# Minibinder mutations at the HypA interface

Target, the hydrogenase maturation factor HypA from Frankiaceae: MHEMGVTTEIVERVSDRLASAAPPGAKVAAVRLEIGRLSGYTAESVRGCFELAAAGTPLEGARLDVTEPAGHGTCRTCGHAVDVADPLATCPSCGGTDLMVQDGQQLRVLGVELAPDAPAANRAGSG

Starting minibinder, 68 residues: RLEEAARLAREFARRIGADRAFEYRDGDYYYWVVINEAQELIVEIRLSASGEGPIRIYYFFEIDIRPQ

Co-folded model of the target and the binder:
């Protein structure tokens, strides 16, 4: 499992996006990340790697705001919609195991939270 | 503070190629929103209407690191 590899890619791709779009003097406070429950990654595993990967980059010190949605699936036995939170899930309506899974394997950045990078000693001049 | 938030919204719009920023008040907050050409929300800047607290900036985008 290459959590450091995917985390390094996150840092690089987000940094590239911000280089052209973010105003000067804005600090990254958080990165918003979607980790599907069927992806093989967890918020905990990625957060550990993120702190290391972000050091020395514009993302240093930012938190990860993570959501971990279940996959959406359909039971092929009874046709009911099923939320699939792991690969061994079963249909709650009929107990069937033949599930057609449509998503839940994604690792996706959804955006960032920025804060103005104002010096703490300059409070009287801030709006 | 309102002037700083407005300036940040205009600067963001210019940098991302969407020179459209809209401002409004809703309840306890002032908002500045930037939309793209497809009228999707790209940036939201928020400031408490009481004048207390920080300017908060949210930049929305999607990057697929591992697709579904």

The binder's fourth strand and the loop after it pair, backbone to backbone, with the target strand spanning Leu107 to Leu114. Their side chains also reach the target helix bearing Glu9, Arg13 and Arg17, while the binder's first helix lies against target Ala21 to Pro24.

All structures and effects on binding here are computed, not measured. Each design is compared with the parent, meaning the best design so far, and its mutations are dropped unless stated otherwise.

## The first helix and the pairing segment

With Glu11 to Val and Phe12 to Arg, predicted affinity is compromised. Both binder helix positions let go of the target: Glu11 had rested against Pro23, and Phe12 against Ala21, Ala22, Pro23 and Leu114. That nonpolar patch probably suits a ring better than a charge, though either mutation could be responsible.

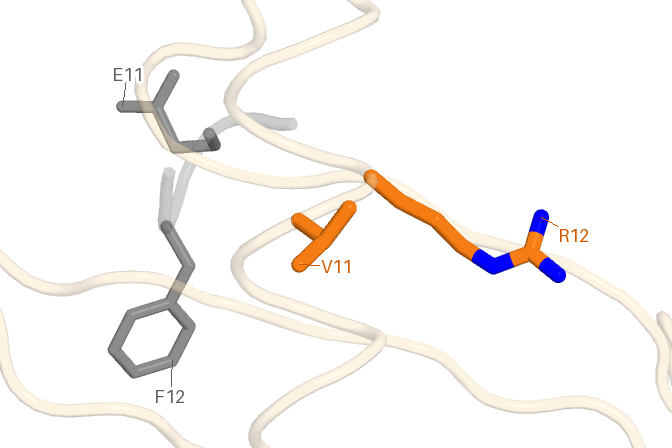
Phe12 to Arg and Glu11 to Val, with the old binder laid onto the new pose; old side chains are gray, new ones orange, and target residues blue when close enough to draw (none here). Here and below, any dashes link polar atoms that lie close in one sampled model; the text follows the consensus of the predictions, so the two can differ.

The variant with Ile55 to Glu and Gln68 to Ile is predicted to bind far less avidly than the parent. These loop positions originally touch target Pro116 and Asp103, respectively. The mutant cannot be placed reliably, so its contacts offer no explanation.

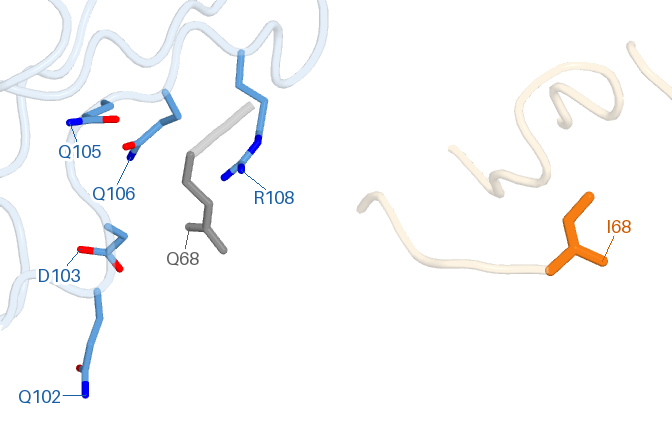
Gln68 to Ile, laid onto the parent's pose near target Gln102, Asp103 and Gln105.

Relative to the parent, Ile63 to Trp with Arg66 to Ile is expected to disfavor complex formation. In the binder's terminal loop, Trp63 additionally reaches target Val14 and Arg17, while Ile66 trades a salt bridge to target Glu9 for contact with Val6 and Tyr41. Touching more of the target need not mean fitting it better.

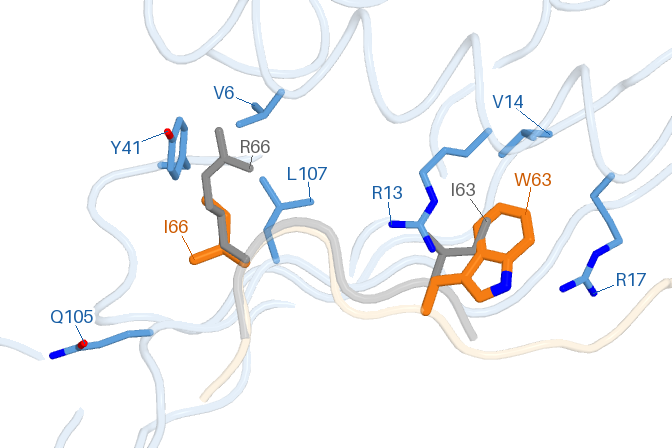
Ile63 to Trp and Arg66 to Ile, with target Val6, Val14, Arg17 and Tyr41.

For Tyr59 to Arg with Ile65 to Phe, predicted affinity falls sharply. Strand position 59 keeps its backbone pairing but loses target Arg17 and Leu18, while Phe65 retains its neighbors and adds target Val109. Replacing a ring with a positive charge near Arg17 is a plausible cause, although it is not isolated.

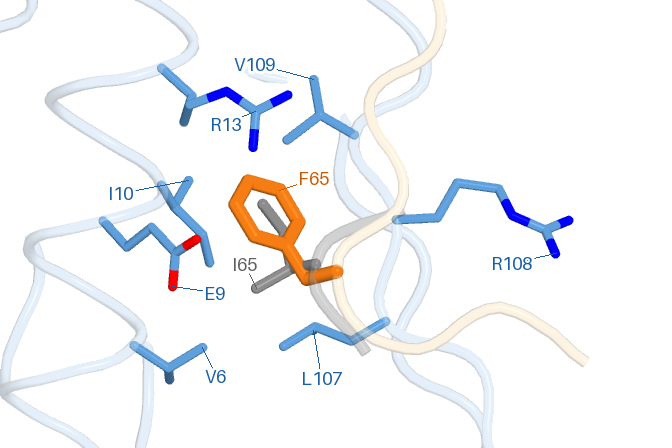
Ile65 to Phe among target Glu9, Ile10, Arg13, Leu107 and Val109.

The design with Leu8 to Met and Ile63 to Met is predicted to bind about as well as the parent. Helix position 8 switches from target Pro23 to Pro116. Met63 reaches target Val14 and Arg17 as tryptophan did, but its flexible chain may be easier to accommodate.

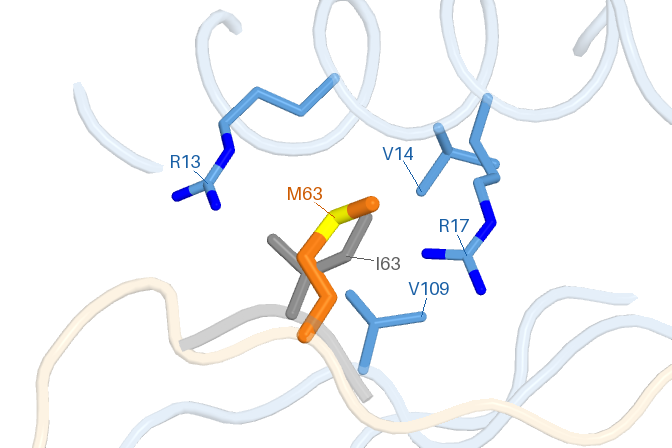
Ile63 to Met beside target Arg13, Val14, Arg17 and Val109.

Glu62 to Met with Ile63 to Trp strongly disfavors the modelled complex. Met62 still lies against target Arg108 and Leu110, but no longer offers the arginine an opposite charge. Trp63 again extends to target Val14 and Arg17, and the binder helix loses some contact. Lost charge and added bulk could both contribute.

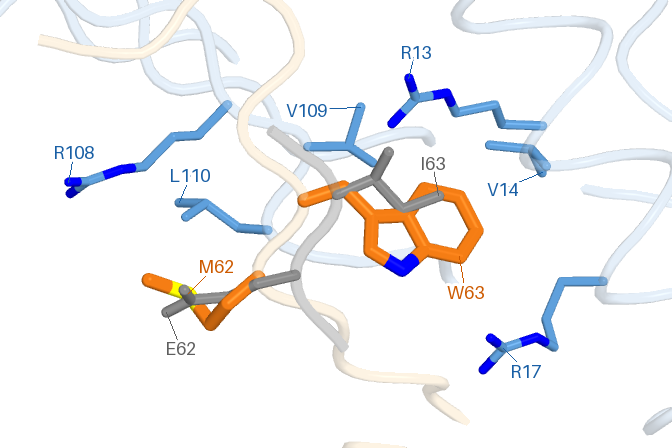
Ile63 to Trp and Glu62 to Met, with target Val14, Arg17, Arg108 and Leu110.

With Arg15 to Phe and Ile63 to Gln, predicted affinity is essentially unaltered. In the helix, Phe15 stays against target Ala22 to Pro24 without arginine's hydrogen bond. Gln63 gives up side-chain contact with target Val109 but keeps the backbone bond, suggesting that this position tolerates a neutral polar group.

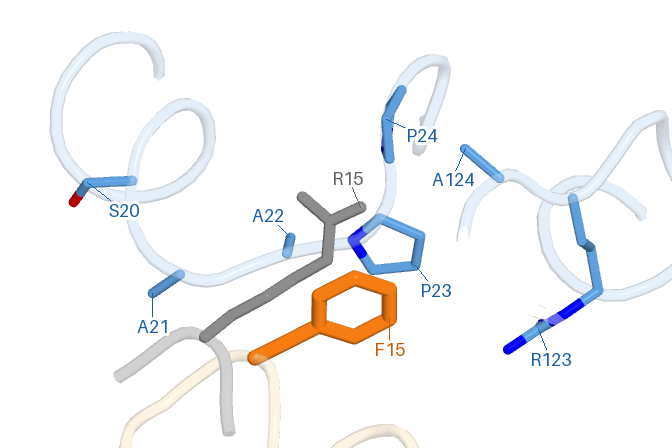
Arg15 to Phe near target Ala21, Ala22, Pro23 and Pro24.

The variant with Glu4 to Ser and Ile63 to Gln is expected to bind much like the parent. Helix residue Glu4 only grazes target Pro116, so serine has little to lose. Gln63 again leans on target Arg13 and preserves the backbone pairing with Val109.

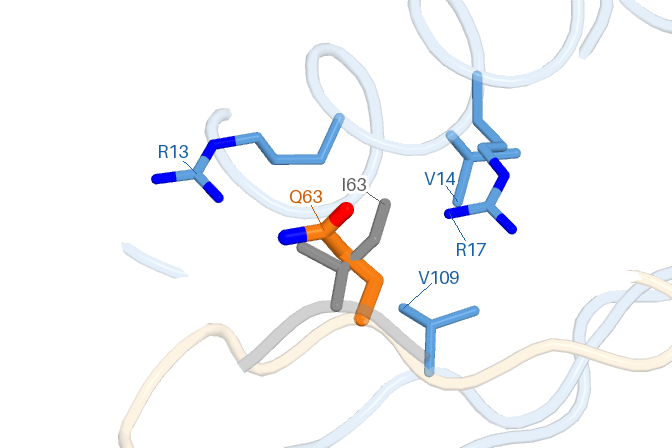
Ile63 to Gln beside target Arg13, Val14, Arg17 and Val109.

## The fourth strand and terminal loop

Relative to the parent, Arg15 to Ser with Phe61 to Glu is predicted to disfavor binding heavily. Ser15 retains only target Ala21. Glu61 forms a salt bridge with target Arg17 but loses Val109, Gly111 and Val112, along with its backbone hydrogen bonds. The new charge pair apparently cannot make up for the lost packing and pairing.

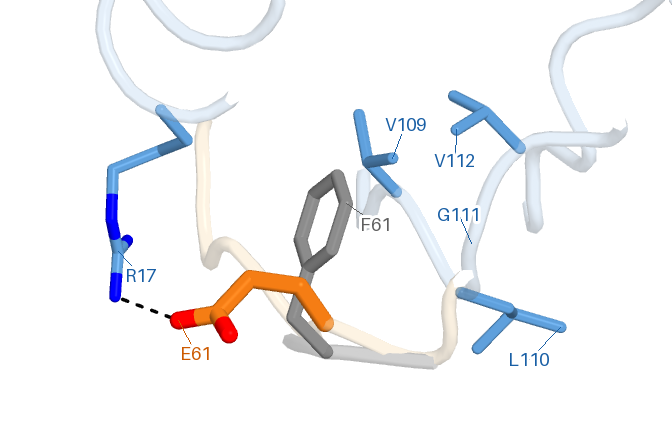
Phe61 to Glu with target Arg17 and Val109 to Val112.

With Tyr58 to Met and Arg66 to Asp, predicted affinity improves, and this design becomes the parent. Met58 meets target Glu113 as tyrosine did. Asp66 gives up the salt bridge to target Glu9 and the backbone bond to Leu107, so local contacts do not explain the gain. Elsewhere, binder Tyr59 gains a hydrogen bond to the backbone of target Ala21, but that also appeared in designs that did not improve.

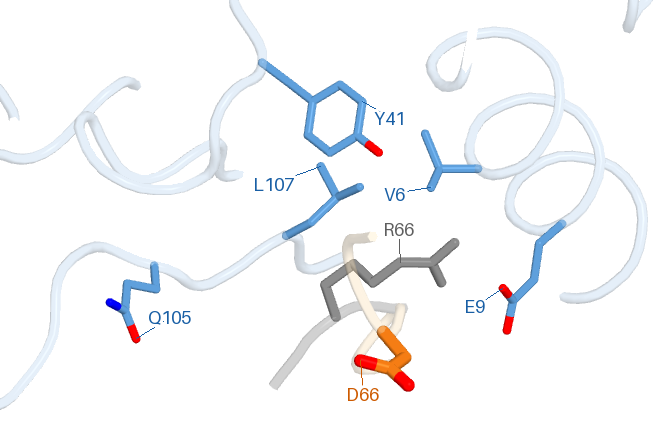
Arg66 to Asp near target Val6, Glu9, Tyr41 and Leu107.

The design with Gln39 to Ser and Ile63 to Arg is predicted to bind far less avidly than the new parent. Loop residue Ser39 makes a backbone hydrogen bond to target Arg17, but binder Arg63 loses all steady contact and the pose shifts. Repulsion from target Arg13 and Arg17 could explain why arginine fares worse here than methionine or glutamine.

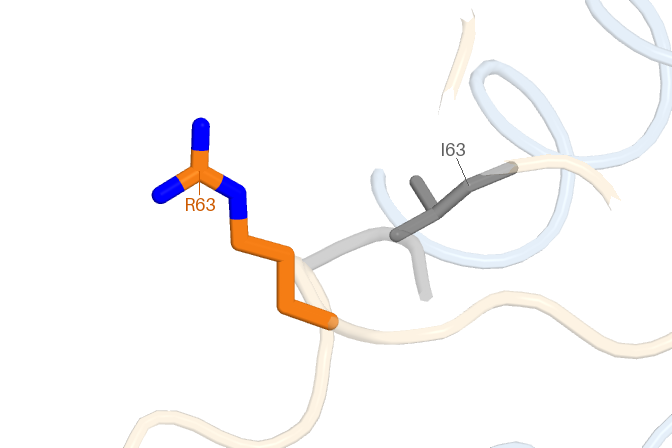
Ile63 to Arg, with the old binder laid onto the new pose and no target residue close enough to draw.

Ile16 to Ala with Glu62 to Ile disfavors the modelled complex. The shortened helix side chain hardly reaches target Ala21, and Ile62 stays beside target Arg108 without a complementary charge. Binder Arg56 also loses its salt bridge to target Glu113. Any of these losses may matter.

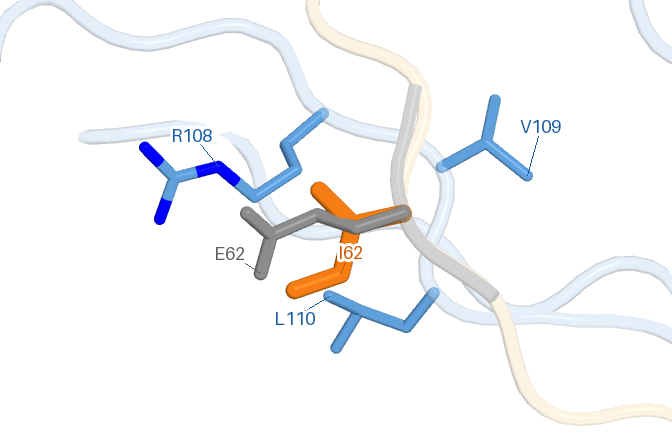
Glu62 to Ile beside target Arg108, Val109 and Leu110.

For Glu4 to Asn with Ile63 to Trp, predicted affinity is severely compromised. Position 4 has no steady contact before or after. Trp63 lies against target Arg13, Val14 and Val109, while binder Arg56 loses its salt bridge. Every design containing Trp63 fares worse, which suggests the ring is too bulky here.

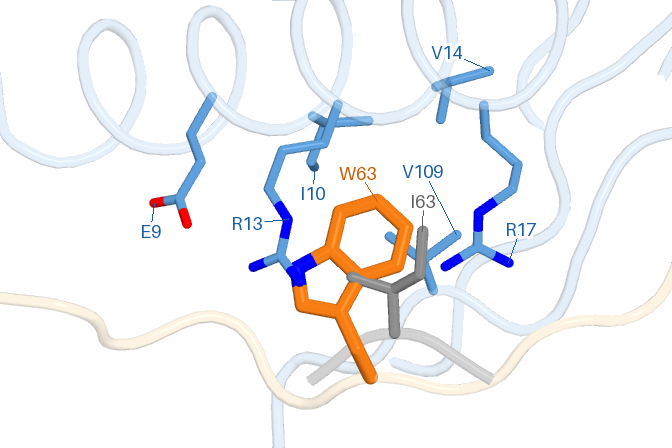
Ile63 to Trp among target Ile10, Arg13, Val14 and Val109.

The variant with Glu4 to Gln and Pro67 to Val is expected to bind less avidly than the parent. Gln4 just brushes target Pro116, and position 67 moves from target Tyr41 to Val6. Removing proline may loosen the binder's tail, and its Arg56 salt bridge is again absent.

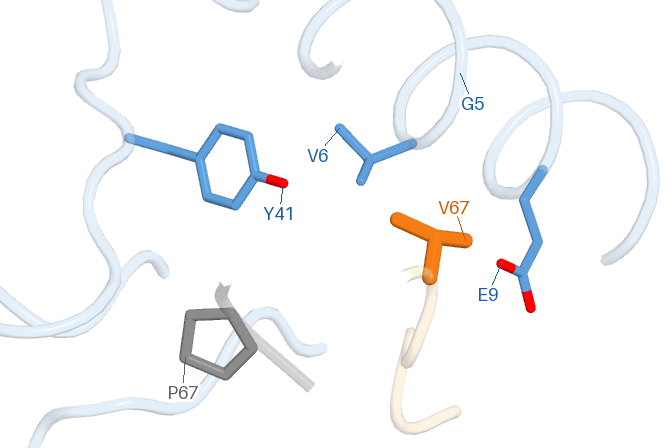
Pro67 to Val near target Val6 and Tyr41, with the old binder laid onto the new pose.

## The aromatic stretch and neighboring strand

Relative to the parent, Phe60 to Gln with Phe61 to Leu is predicted to disfavor complex formation strongly. Gln60 leaves target Arg32, where the ring had rested. Leu61 keeps its backbone bond to target Leu110 but no longer reaches Arg17 or Val109. The broad aromatic faces probably cover these surfaces better.

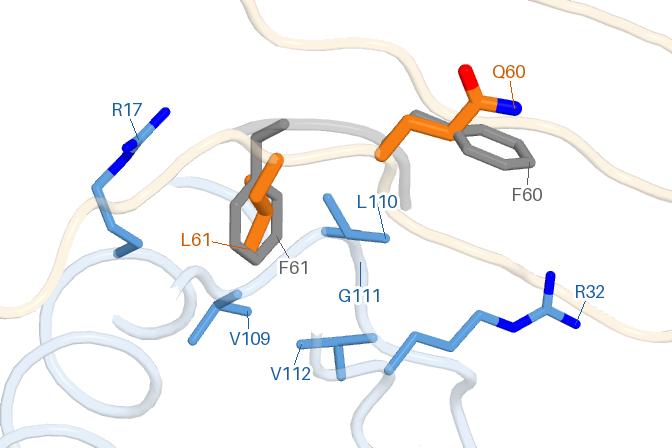
Phe61 to Leu and Phe60 to Gln, with target Arg17, Arg32 and Val109 to Val112.

With Met58 to Phe and Ile65 to Leu, predicted affinity is about the same. Phe58 remains against target Glu113. Leu65 preserves isoleucine's contacts with target Glu9, Ile10 and Leu107 and adds Val6, consistent with a conservative exchange of aliphatic side chains.

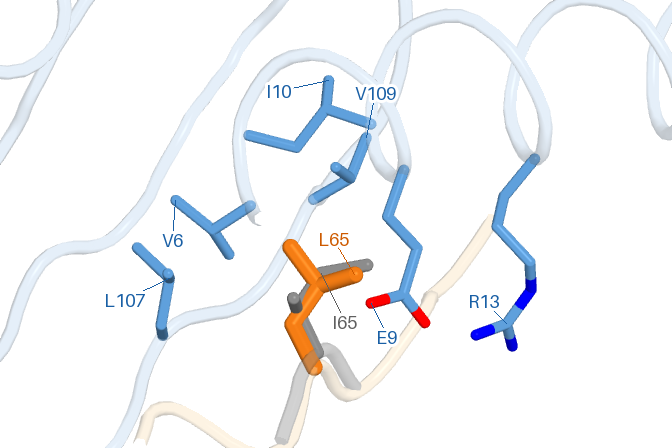
Ile65 to Leu among target Val6, Glu9, Ile10 and Leu107.

The design with Ile45 to Val and Met58 to Phe is predicted to bind more avidly than the parent, and both mutations are carried forward. Position 45, in the third strand, has no steady target contact in either form, and Phe58 still meets target Glu113, so contacts leave the gain unexplained. Since Phe58 brought no improvement alongside Leu65, Val45 may help through the binder's own packing, but neither mutation is tested alone.

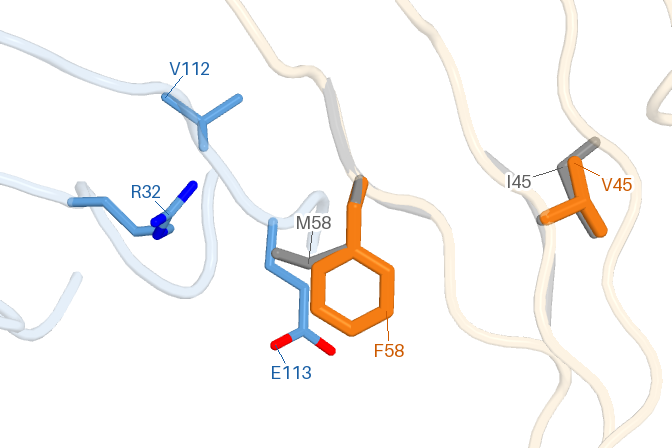
Met58 to Phe and Ile45 to Val, with target Arg32, Val112 and Glu113.

Against this parent, Gln39 to Leu with Phe61 to Leu disfavors the modelled complex. Leu39 keeps the backbone hydrogen bond to target Arg17. Leu61 stays paired with target Leu110 but loses Arg17, Val109 and Val112, again suggesting that leucine underfills the space between the target's helix and strand.

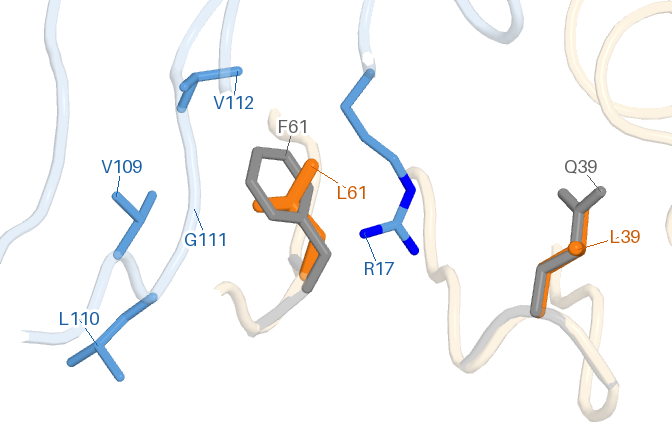
Phe61 to Leu and Gln39 to Leu, with target Arg17 and Val109 to Val112.

For Leu41 to Trp with Phe61 to Tyr, predicted affinity drops steeply. Binder Trp41, in the third strand, makes fuller contact with target Arg17 and Ala21, but Tyr61 loses target Val109 and Val112. The hydroxyl may suit those nonpolar residues poorly, or the tryptophan may crowd its neighbors.

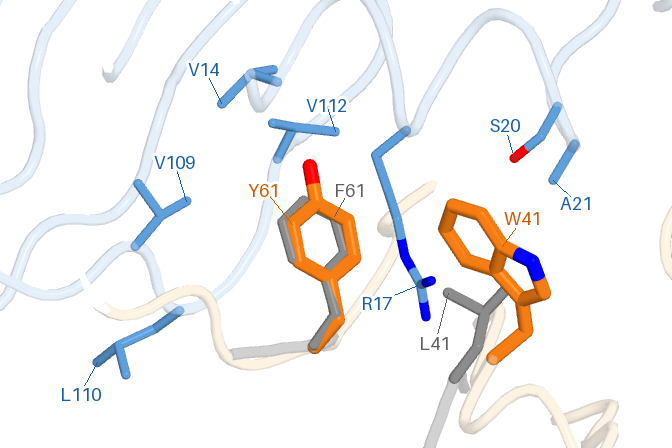
Phe61 to Tyr and Leu41 to Trp, with target Arg17, Ala21, Val109 and Val112.

## The interface as a whole

The best design overall carries Ile45 to Val, Tyr58 to Phe and Arg66 to Asp. It is predicted to bind better than the start, with a confidently modelled interface.

Its sequence: RLEEAARLAREFARRIGADRAFEYRDGDYYYWVVINEAQELIVEVRLSASGEGPIRIFYFFEIDIDPQ

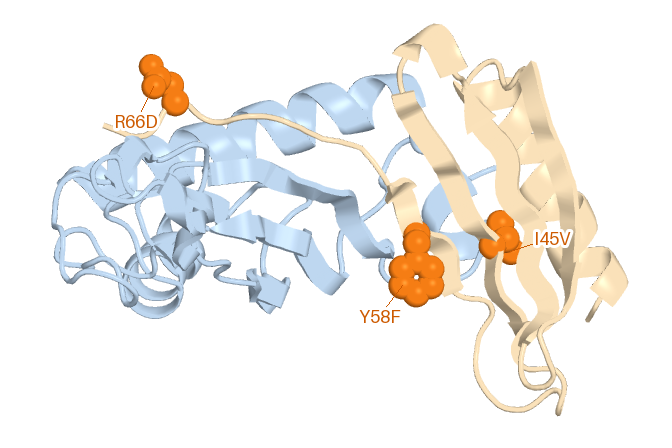
The final complex, with the target pale blue, the binder pale orange and side chains that differ from the start as orange spheres.

The predictions favor a binder that pairs its backbone with the target strand through positions 57, 59, 61, 63 and 65, all with nonpolar or aromatic side chains. Because mutations come in pairs, individual preferences are inferred. The clearest is Phe61, between target Arg17 and Val109 to Val112: designs with Glu, Leu or Tyr there all fare worse. Binder position 63 suits a medium-sized, uncharged residue (Ile, Met or Gln), and position 65 accepts Ile or Leu.

Around this core, the favored designs keep binder Phe12, Ile16 and Tyr59 at the target's Ala21 to Pro23 patch, Phe60 against target Arg32, Glu62 and Asp64 near target Arg108, and Arg56 bridging to target Glu113. The starting salt bridge to target Glu9 appears dispensable. The predictions argue against Trp or Arg at binder position 63, against charged or polar replacements for the rings at 12, 59, 60 and 61, and against removing the acid at 62.